Researcher: Which surface of the target does this antibody Fv cover?

Modeller: It covers a helical face and the neighbouring loops of a MurNAc-LAA domain-containing protein from Bacillota. The patch mixes aromatic rings and prolines with a few acidic side chains. The structures and every effect on binding are computed predictions, not measurements.

Researcher: Here is the target sequence: MAVRIYVDQGHNPGNINAGASGNGVVESEVTYWVGIYLAGFLYADQRFEVKVSRPFPDTVLGYDQASSLRARVDEANAWPADYFVSIHVNSNPNPAINGSEVYVYRENSTAYDLGVNVLESIVDLVGTRYNQVRTNPSLYVLRRTSMPAILVELAYLSNLQDAEKLLNDQYLFAFSIYIGILNYLGYSYDPFPRR

And here are the starting heavy and light chains: VH: EVQLVQSGAEVKKPGSSVKVSCKASGYTFLDYYISWVRQAPGQGLEWMGVILIIIDMANYAQKFQGRVTITADESTSTAYMELSSLRSEDTAVYYCARYLNPYSVALGYWGQGTLVTVSS VL: NFMLTQPHSVSESPGKTVTISCTRSSGDIGGLSVQWYQQRPGSAPTTVIYENNKRPSGVPDRFSGSIDSSSNSASLTISGLKTEDEADYYCQSSDSRKSHRVFGGGTKLTVL

The predicted pose of the binder on its target:
């Protein structure tokens, strides 16, 4: 049976549930393309089925922040997904703060183990600072999804070195998440996916 | 140089189907969407649908839902639009188009157009 | 669903300025990007404005785009009109919830 991965690209283009921006980075654009590339890797791999929350650059979910979050969760739950992977970009008023982190609902969980594998892969392949898997039970997409869910903060757009990676290494971020999922599942990497 | 080259003009009878091809070159085919737009003689532009090629996902204008199928073949870098149950009102020039850049929905590169004439 | 309404035709003399309007029937024009396309007879359209007010490489800066939220409209402005600007012009916007695209009905620009 193919494993169902729901890829949630955080935020929207435009002003409804808008993301952060800084140093030439627009969060909703980065999350969009990292999500599309990740979906491409999963789609090409017959061991998976994939859906994305924002299949097109101008896809807008909801009419306000709350309805935007509900739309992604409702779609993942109704499918249903086996795993939920939300993609975000971090920001901090202190421009020295940098690195990758993953949020989960709680530590003793399937999602925590998935998060560890994904984060370790990102750090290893992209070279971002390791900021740990953390818990945040108040995040709606972690709280209301019915399957193991992680929220990946790729890097800090407020940090210049991270911003450069967010602009130039989107494909590699996506590949790293894909490899992290494989490592979590115990799957070998197949460099020759479906023809 | 980005190019989109479409198949030649076709004459079709009502009730039949047409499949127009759009061969892309000069860029990484999987990294971009292909949209289809038509224009009846003397009329304006009408959006038909789009395909996200990397995951083989198409979305269609509601007017064409159920009659149009948009597909792509990665191995030949070619997108296709098939319109079924043709009527005289479907007589138009059919264009394929690619987005200007990865972050825009603007149709920046267009094929030369394919005239489809539906007549008895 | 929504419509984009453009004047059927506009005309102006060489060297002058013309503005072509594009009014959205429902939903906020400023909530989604607006594109403008130029089409000369017998040719495929070309993009002259994208994302409300940006010009692709090679489009002269005499082409500009703007949004007016109070009238729920977009405008294409062409200053320093040249005879080569004589063409049909289409606005386009989206219902991005479903990734549907809508074109305006088109405006024929005559330069006399």

How do they meet?

Modeller: With each chain numbered sequentially, heavy Y33 and CDR-H3 gather around target W33 and P57. CDR-H2 lies along the target helix from I36 to Y43 and against target P55 and F56, while CDR-L3 reaches target D58 and V60. This design is our first reference, and any mutant predicted to bind better takes its place.

Researcher: What does heavy V to K at position 105 do?

Modeller: The modelled interaction gets weaker, so valine stays. Heavy V105, in CDR-H3, rests against target P57 and D58. Lysine might seem a natural partner for that aspartate, but the mutant has no reliable pose, so contacts cannot explain the result.

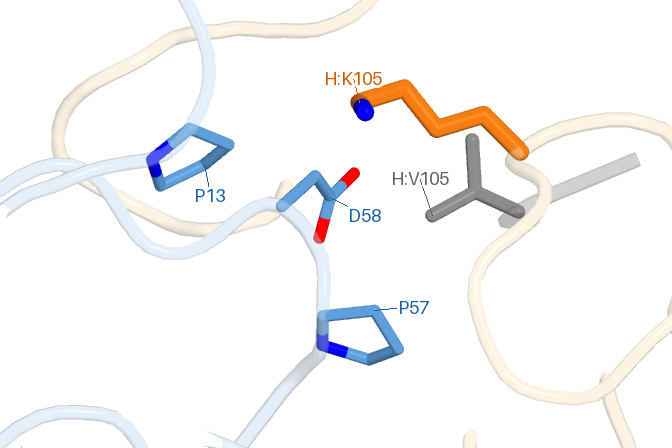
Heavy V to K at position 105, with the old side chain gray, the new one orange, and target P13, P57 and D58 blue. Only one of the repeated predictions is pictured each time, with dashes for its possible hydrogen bonds; some don't hold up in repeat predictions, and the text doesn't count them.

Researcher: And heavy V to T at position 105?

Modeller: Predicted binding is about the same, and the reference keeps valine. Threonine has a similar branched shape and also lies against target P57 and D58. Together, these two mutants suggest that a compact side chain suits the spot.

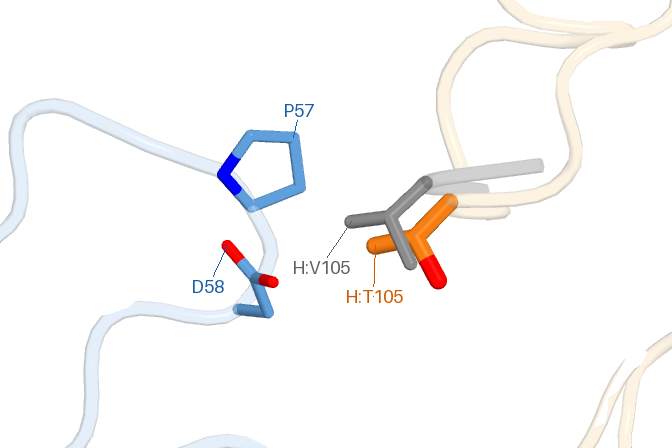
Heavy V to T at position 105, beside target P57 and D58.

Researcher: What about light R to Q at position 101?

Modeller: This is a far better predicted binder and becomes the reference. In CDR-L3, the arginine's salt bridge to target D58 gives way to a hydrogen bond from glutamine. Light S94 now also packs against that aspartate, and heavy M57 gains contact with target F56. The smaller, neutral side chain may let its neighbours settle closer, which could outweigh the lost charge pair.

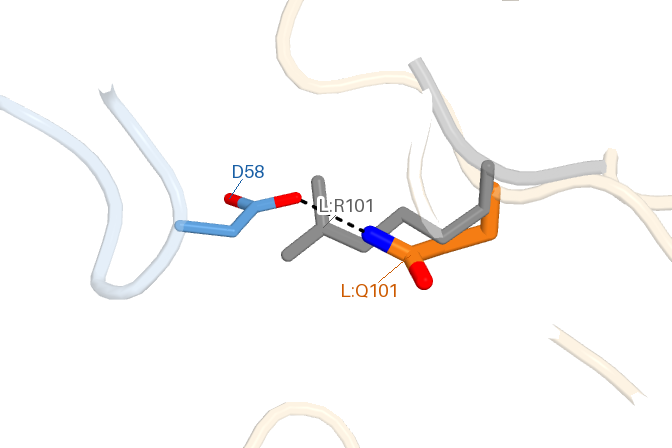
Light R to Q at position 101, with target D58.

Researcher: Suppose we combine heavy D to F at position 31, light L to Y at position 32 and light S to F at position 96.

Modeller: The modelled interaction gets far weaker, and none is kept. In the reference, heavy D31 only grazes target W33 and Y37, light L32 grazes target D58 and V60, and light S96 sits against target V60. Three new rings may crowd the interface, but the mutant cannot be placed with confidence, and no single mutation can be blamed.

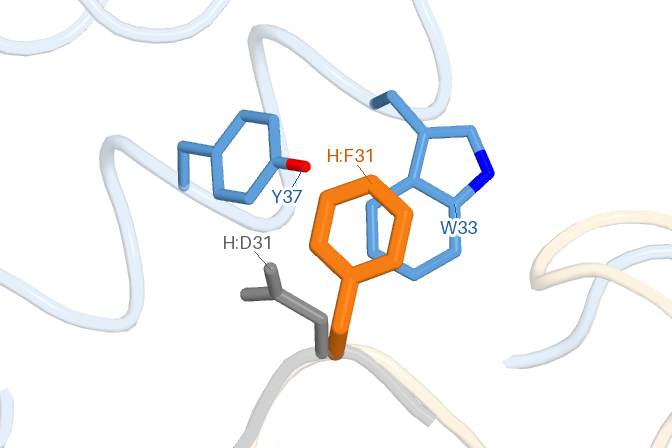
Heavy D to F at position 31, with the mutant overlaid on the reference pose near target W33 and Y37.

Researcher: How does heavy Y to R at position 33 fare?

Modeller: It is a far poorer predicted binder, so the reference stands. This CDR-H1 tyrosine touches target W33, F56 and P57, and hydrogen bonds to target Y32 and the backbone of target P55. The mutant's pose is uncertain, but a flexible, charged chain probably substitutes badly for a ring among so many other rings.

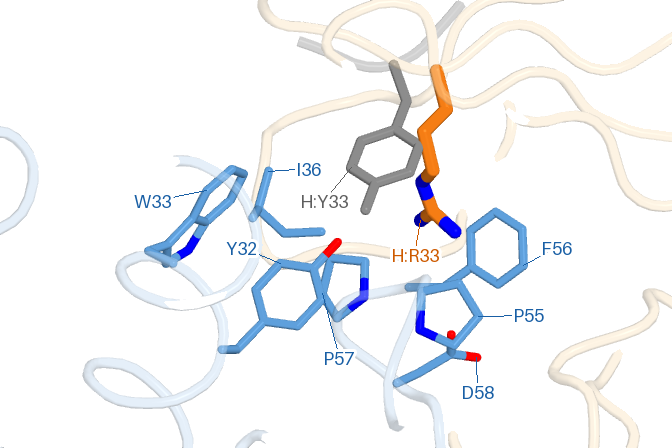
Heavy Y to R at position 33, among target Y32, W33, P55, F56 and P57.

Researcher: What happens with heavy P to K at position 102?

Modeller: The modelled interaction gets stronger, and lysine is carried forward. Like proline, it lies against target W33 and hydrogen bonds to it through its own backbone, but it adds a hydrogen bond to target Y37. Heavy D31 and I54 also gain contact with that tyrosine, the aspartate forming a hydrogen bond. Lysine's carbon chain seems to preserve the packing while its amine reaches a new partner.

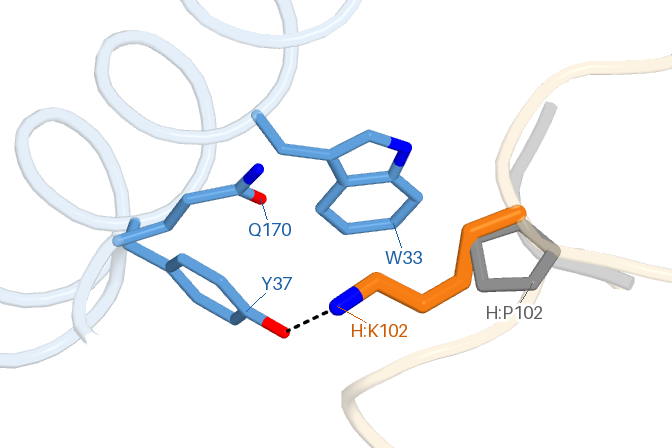
Heavy P to K at position 102, with target W33, Y37 and Q170.

Researcher: What of heavy Y to R at position 33, with heavy S to R at position 104 and light S to R at position 96?

Modeller: Together they make a far poorer predicted binder, and all are dropped. Heavy R104 forms a salt bridge with target E29, where serine only brushes target P57. Light R96 keeps target V60, adding a backbone hydrogen bond to it and contact with target I16. However, heavy R33 retains only target P57 of the tyrosine's partners, and heavy D31, I55 and Y99 lose packing. Losing heavy Y33 is a likely cause, given how that mutation fares alone.

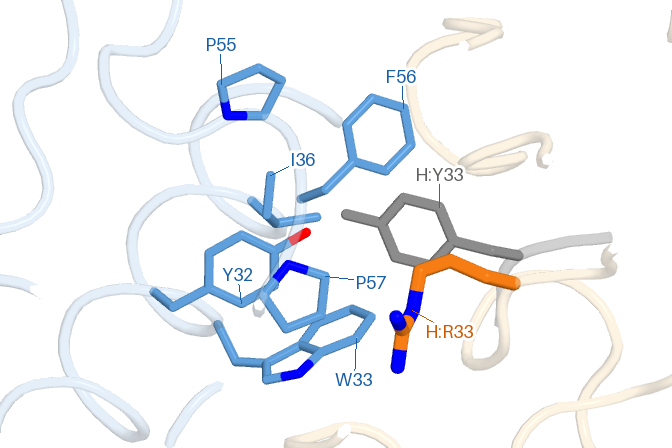
Heavy Y to R at position 33, shown against target Y32, W33, I36, P55, F56 and P57.

Researcher: And heavy I to S at position 55?

Modeller: The modelled interaction becomes far weaker, so isoleucine remains. It spans target A39 and Y43 on the helix, whereas serine reaches only the tyrosine. Heavy M57 also loses target P55 and F56, and heavy D31 stops packing against target Y37. Hydrophobic bulk here may help seat the whole CDR-H2 loop.

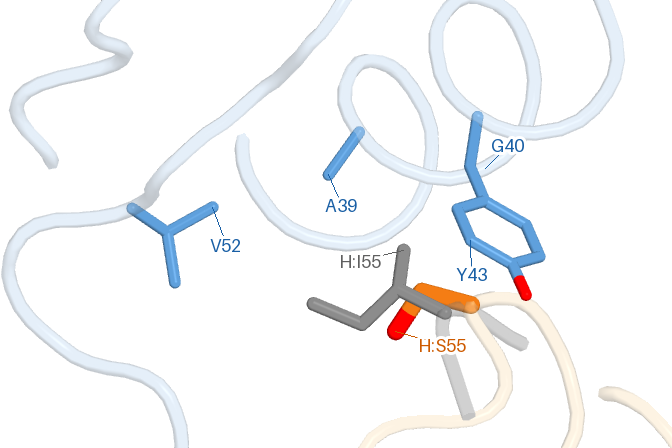
Heavy I to S at position 55, facing target A39, G40, Y43 and V52.

Researcher: How about heavy I to L at position 55 with light S to G at position 96?

Modeller: That pair gives a better predicted binder, our new reference. Leucine keeps target A39 and Y43 and extends to target V52. Glycine replaces serine's packing against target V60 with a hydrogen bond between the two backbones. Light L32 gains target P13, although heavy I54 loses target G40 and heavy D31 loses its packing on target Y37. Leucine's different branching and glycine's flexibility could both help, but their shares cannot be separated.

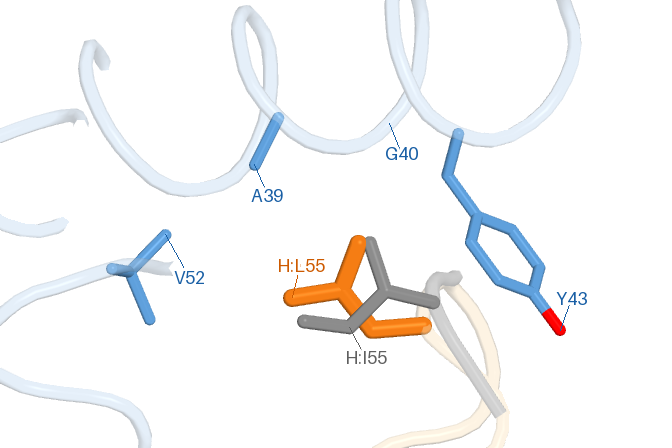
Heavy I to L at position 55, facing target A39, G40, Y43 and V52.

Researcher: What comes of heavy D to W at position 31?

Modeller: The modelled interaction is essentially unchanged, and aspartate stays. Tryptophan exchanges the hydrogen bond to target Y37 for packing against target Y37 and Y171. Heavy I54 shifts from target Y37 to G40, heavy K102 gains a hydrogen bond to target Q170, and heavy Y33 loses its bond to target P55. The gains and losses appear to cancel.

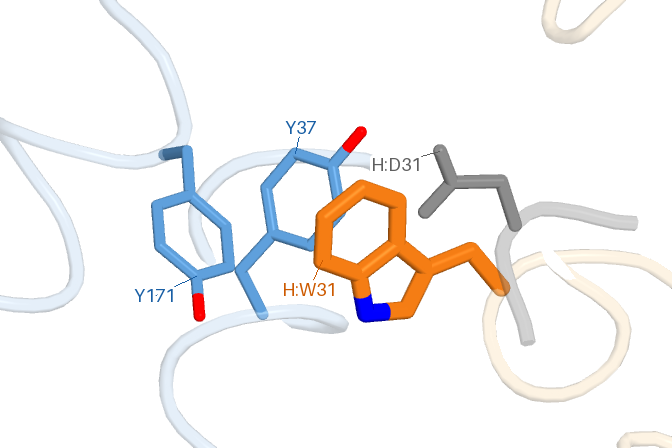
Heavy D to W at position 31, near target Y37 and Y171.

Researcher: Take heavy I to E at position 54 with heavy S to M at position 104.

Modeller: The result is a far poorer predicted binder, and neither is retained. Heavy I54 leans on target Y37, while heavy S104 has no consistent partner. Putting a charge against the hydrophobic helix face could be costly, but with two mutations and no dependable pose, that remains a guess.

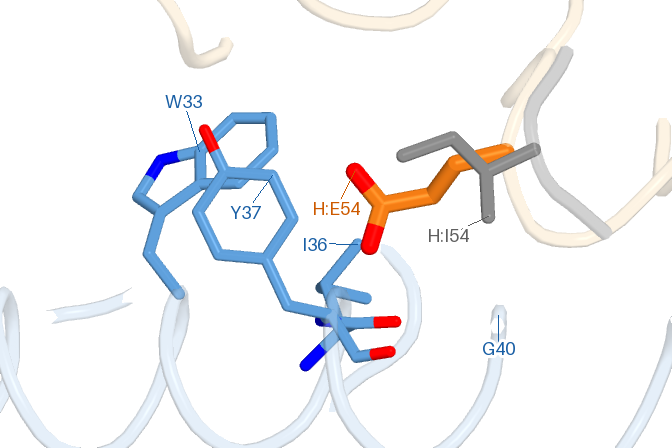
Heavy I to E at position 54, with the mutant overlaid on the reference pose beside target W33, I36, Y37 and G40.

Researcher: What about heavy K to I at position 102, heavy Y to S at position 103 and light R to S at position 97?

Modeller: The modelled interaction weakens, so the reference holds. Heavy I102 preserves the contacts with target W33 but lacks lysine's hydrogen bond to target Y37. Heavy S103 still touches target E29, but gives up the tyrosine's packing on target W33 and its hydrogen bond to target Q170. Light position 97 makes only glancing contact either way. The CDR-H3 losses are a plausible cause, though neither mutation there is isolated.

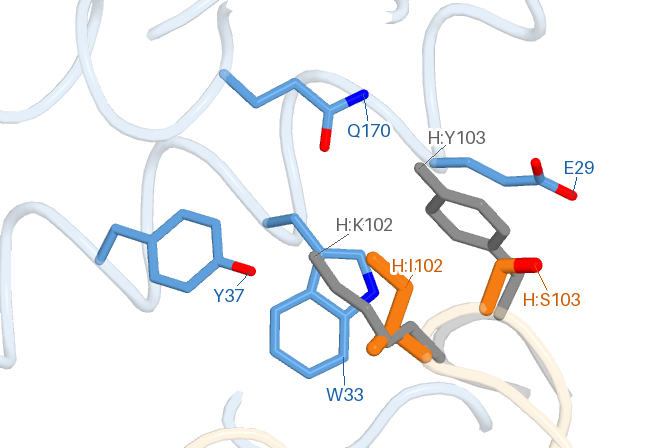
Heavy K to I at position 102 and Y to S at position 103, with target E29, W33, Y37 and Q170.

Researcher: And heavy Y to H at position 33, heavy L to N at position 52 and light R to Y at position 97?

Modeller: This mutant is a better predicted binder, and all three enter the reference. Histidine keeps the hydrogen bond to target Y32 and the packing on target W33 and P57. It gives up target F56 and the hydrogen bond to the backbone of target P55, but heavy N52 takes over both. Target I36, the old leucine's partner, now meets heavy I54.

Light Y97 hydrogen bonds to the backbone of target G62, which arginine only skims. Light G31 gains a backbone hydrogen bond with target N15, while heavy L55 loses target Y43. The heavy mutations look complementary, but the credit belongs to the set.

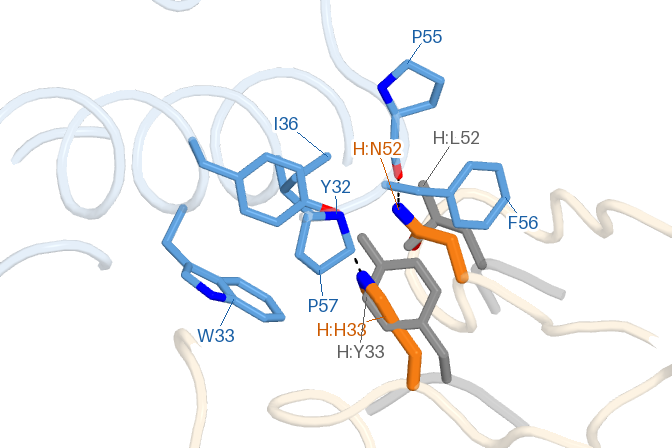
Heavy Y to H at position 33 and L to N at position 52, among target Y32, W33, I36, P55, F56 and P57.

Researcher: What follows from heavy N to I at position 52 with light L to R at position 32?

Modeller: The modelled interaction gets weaker, and both are set aside. Isoleucine touches target P55 and F56, but its side chain cannot supply asparagine's hydrogen bond. Light R32 keeps target V60 and loses target P13. Nearby, heavy I54 moves from target I36 to G40, heavy L55 loses target V52, and heavy M57 loses target P55. A new hydrogen bond from light S99 to target D58 apparently does not compensate. Either mutation could be responsible.

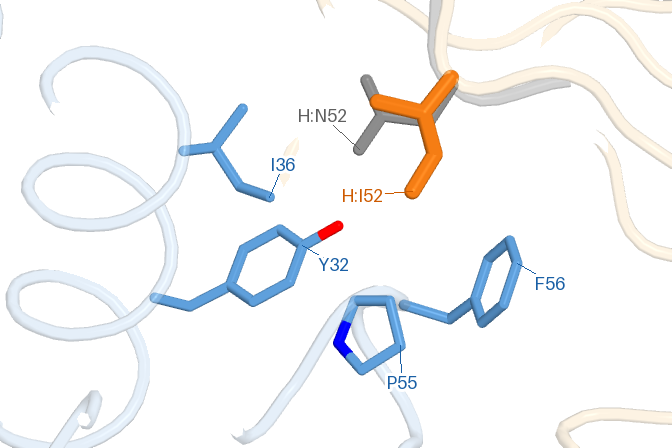
Heavy N to I at position 52, with target Y32, I36, P55 and F56.

Researcher: What does light S to T at position 99 do?

Modeller: Predicted binding stays about level, so serine remains. Both side chains touch target F56 and hydrogen bond to target T59. Threonine adds packing against target D58 and T59 without a clear benefit, perhaps because the shared hydroxyl matters more.

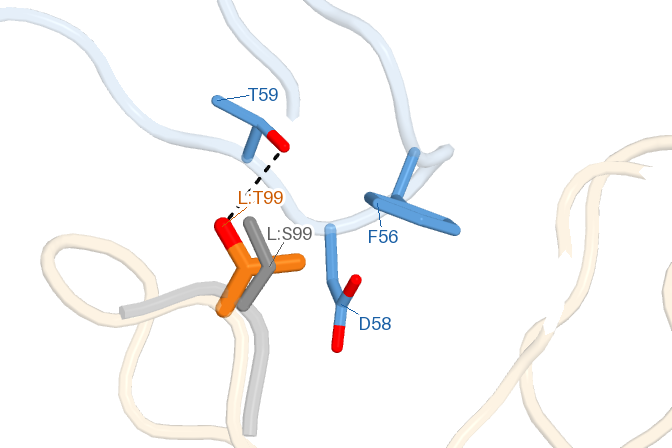
Light S to T at position 99, beside target F56, D58 and T59.

Researcher: Which design comes out best overall?

Modeller: The current reference, a far better predicted binder than the start. It carries heavy H33, N52, L55 and K102, with light G96, Y97 and Q101.

Its sequences are: VH: EVQLVQSGAEVKKPGSSVKVSCKASGYTFLDYHISWVRQAPGQGLEWMGVINIILDMANYAQKFQGRVTITADESTSTAYMELSSLRSEDTAVYYCARYLNKYSVALGYWGQGTLVTVSS VL: NFMLTQPHSVSESPGKTVTISCTRSSGDIGGLSVQWYQQRPGSAPTTVIYENNKRPSGVPDRFSGSIDSSSNSASLTISGLKTEDEADYYCQSSDGYKSHQVFGGGTKLTVL

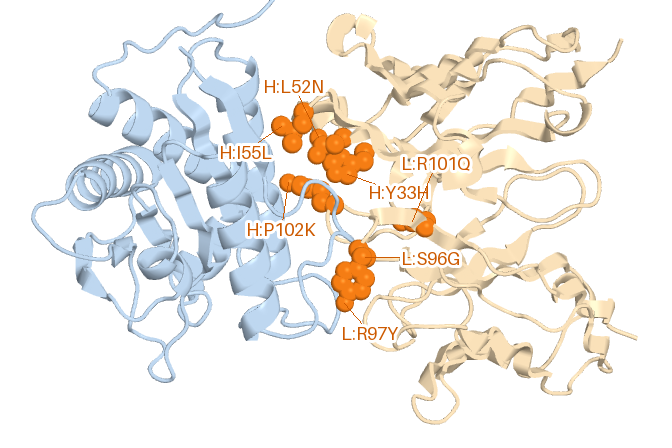
The whole final complex, with the target pale blue, the binder pale orange, and side chains that differ from the start as orange spheres.

Researcher: So what does this target want from a binder?

Modeller: Around target Y32, W33 and P57, the predictions favor a hydrogen-bonding ring at heavy 33. They also favor a donor for the backbone of target P55, supplied by heavy Y33 or, alongside histidine, by heavy N52. The helix suits hydrophobic side chains at heavy 54 and 55, with heavy K102 and Y103 combining packing and hydrogen bonds. Near target D58, the preference is for a compact residue at heavy 105 and glutamine over arginine at light 101. Light G96 and Y97 engage the target loop's backbone, though each is favored only as part of a group.

The predictions argue against arginine at heavy 33, serine at heavy 55 and lysine at heavy 105. Less specifically, they disfavor the combination with glutamate at heavy 54 and the one adding three rings at once. Despite the target's acidic residues, close packing and well-placed hydrogen bonds appear to matter more here than salt bridges.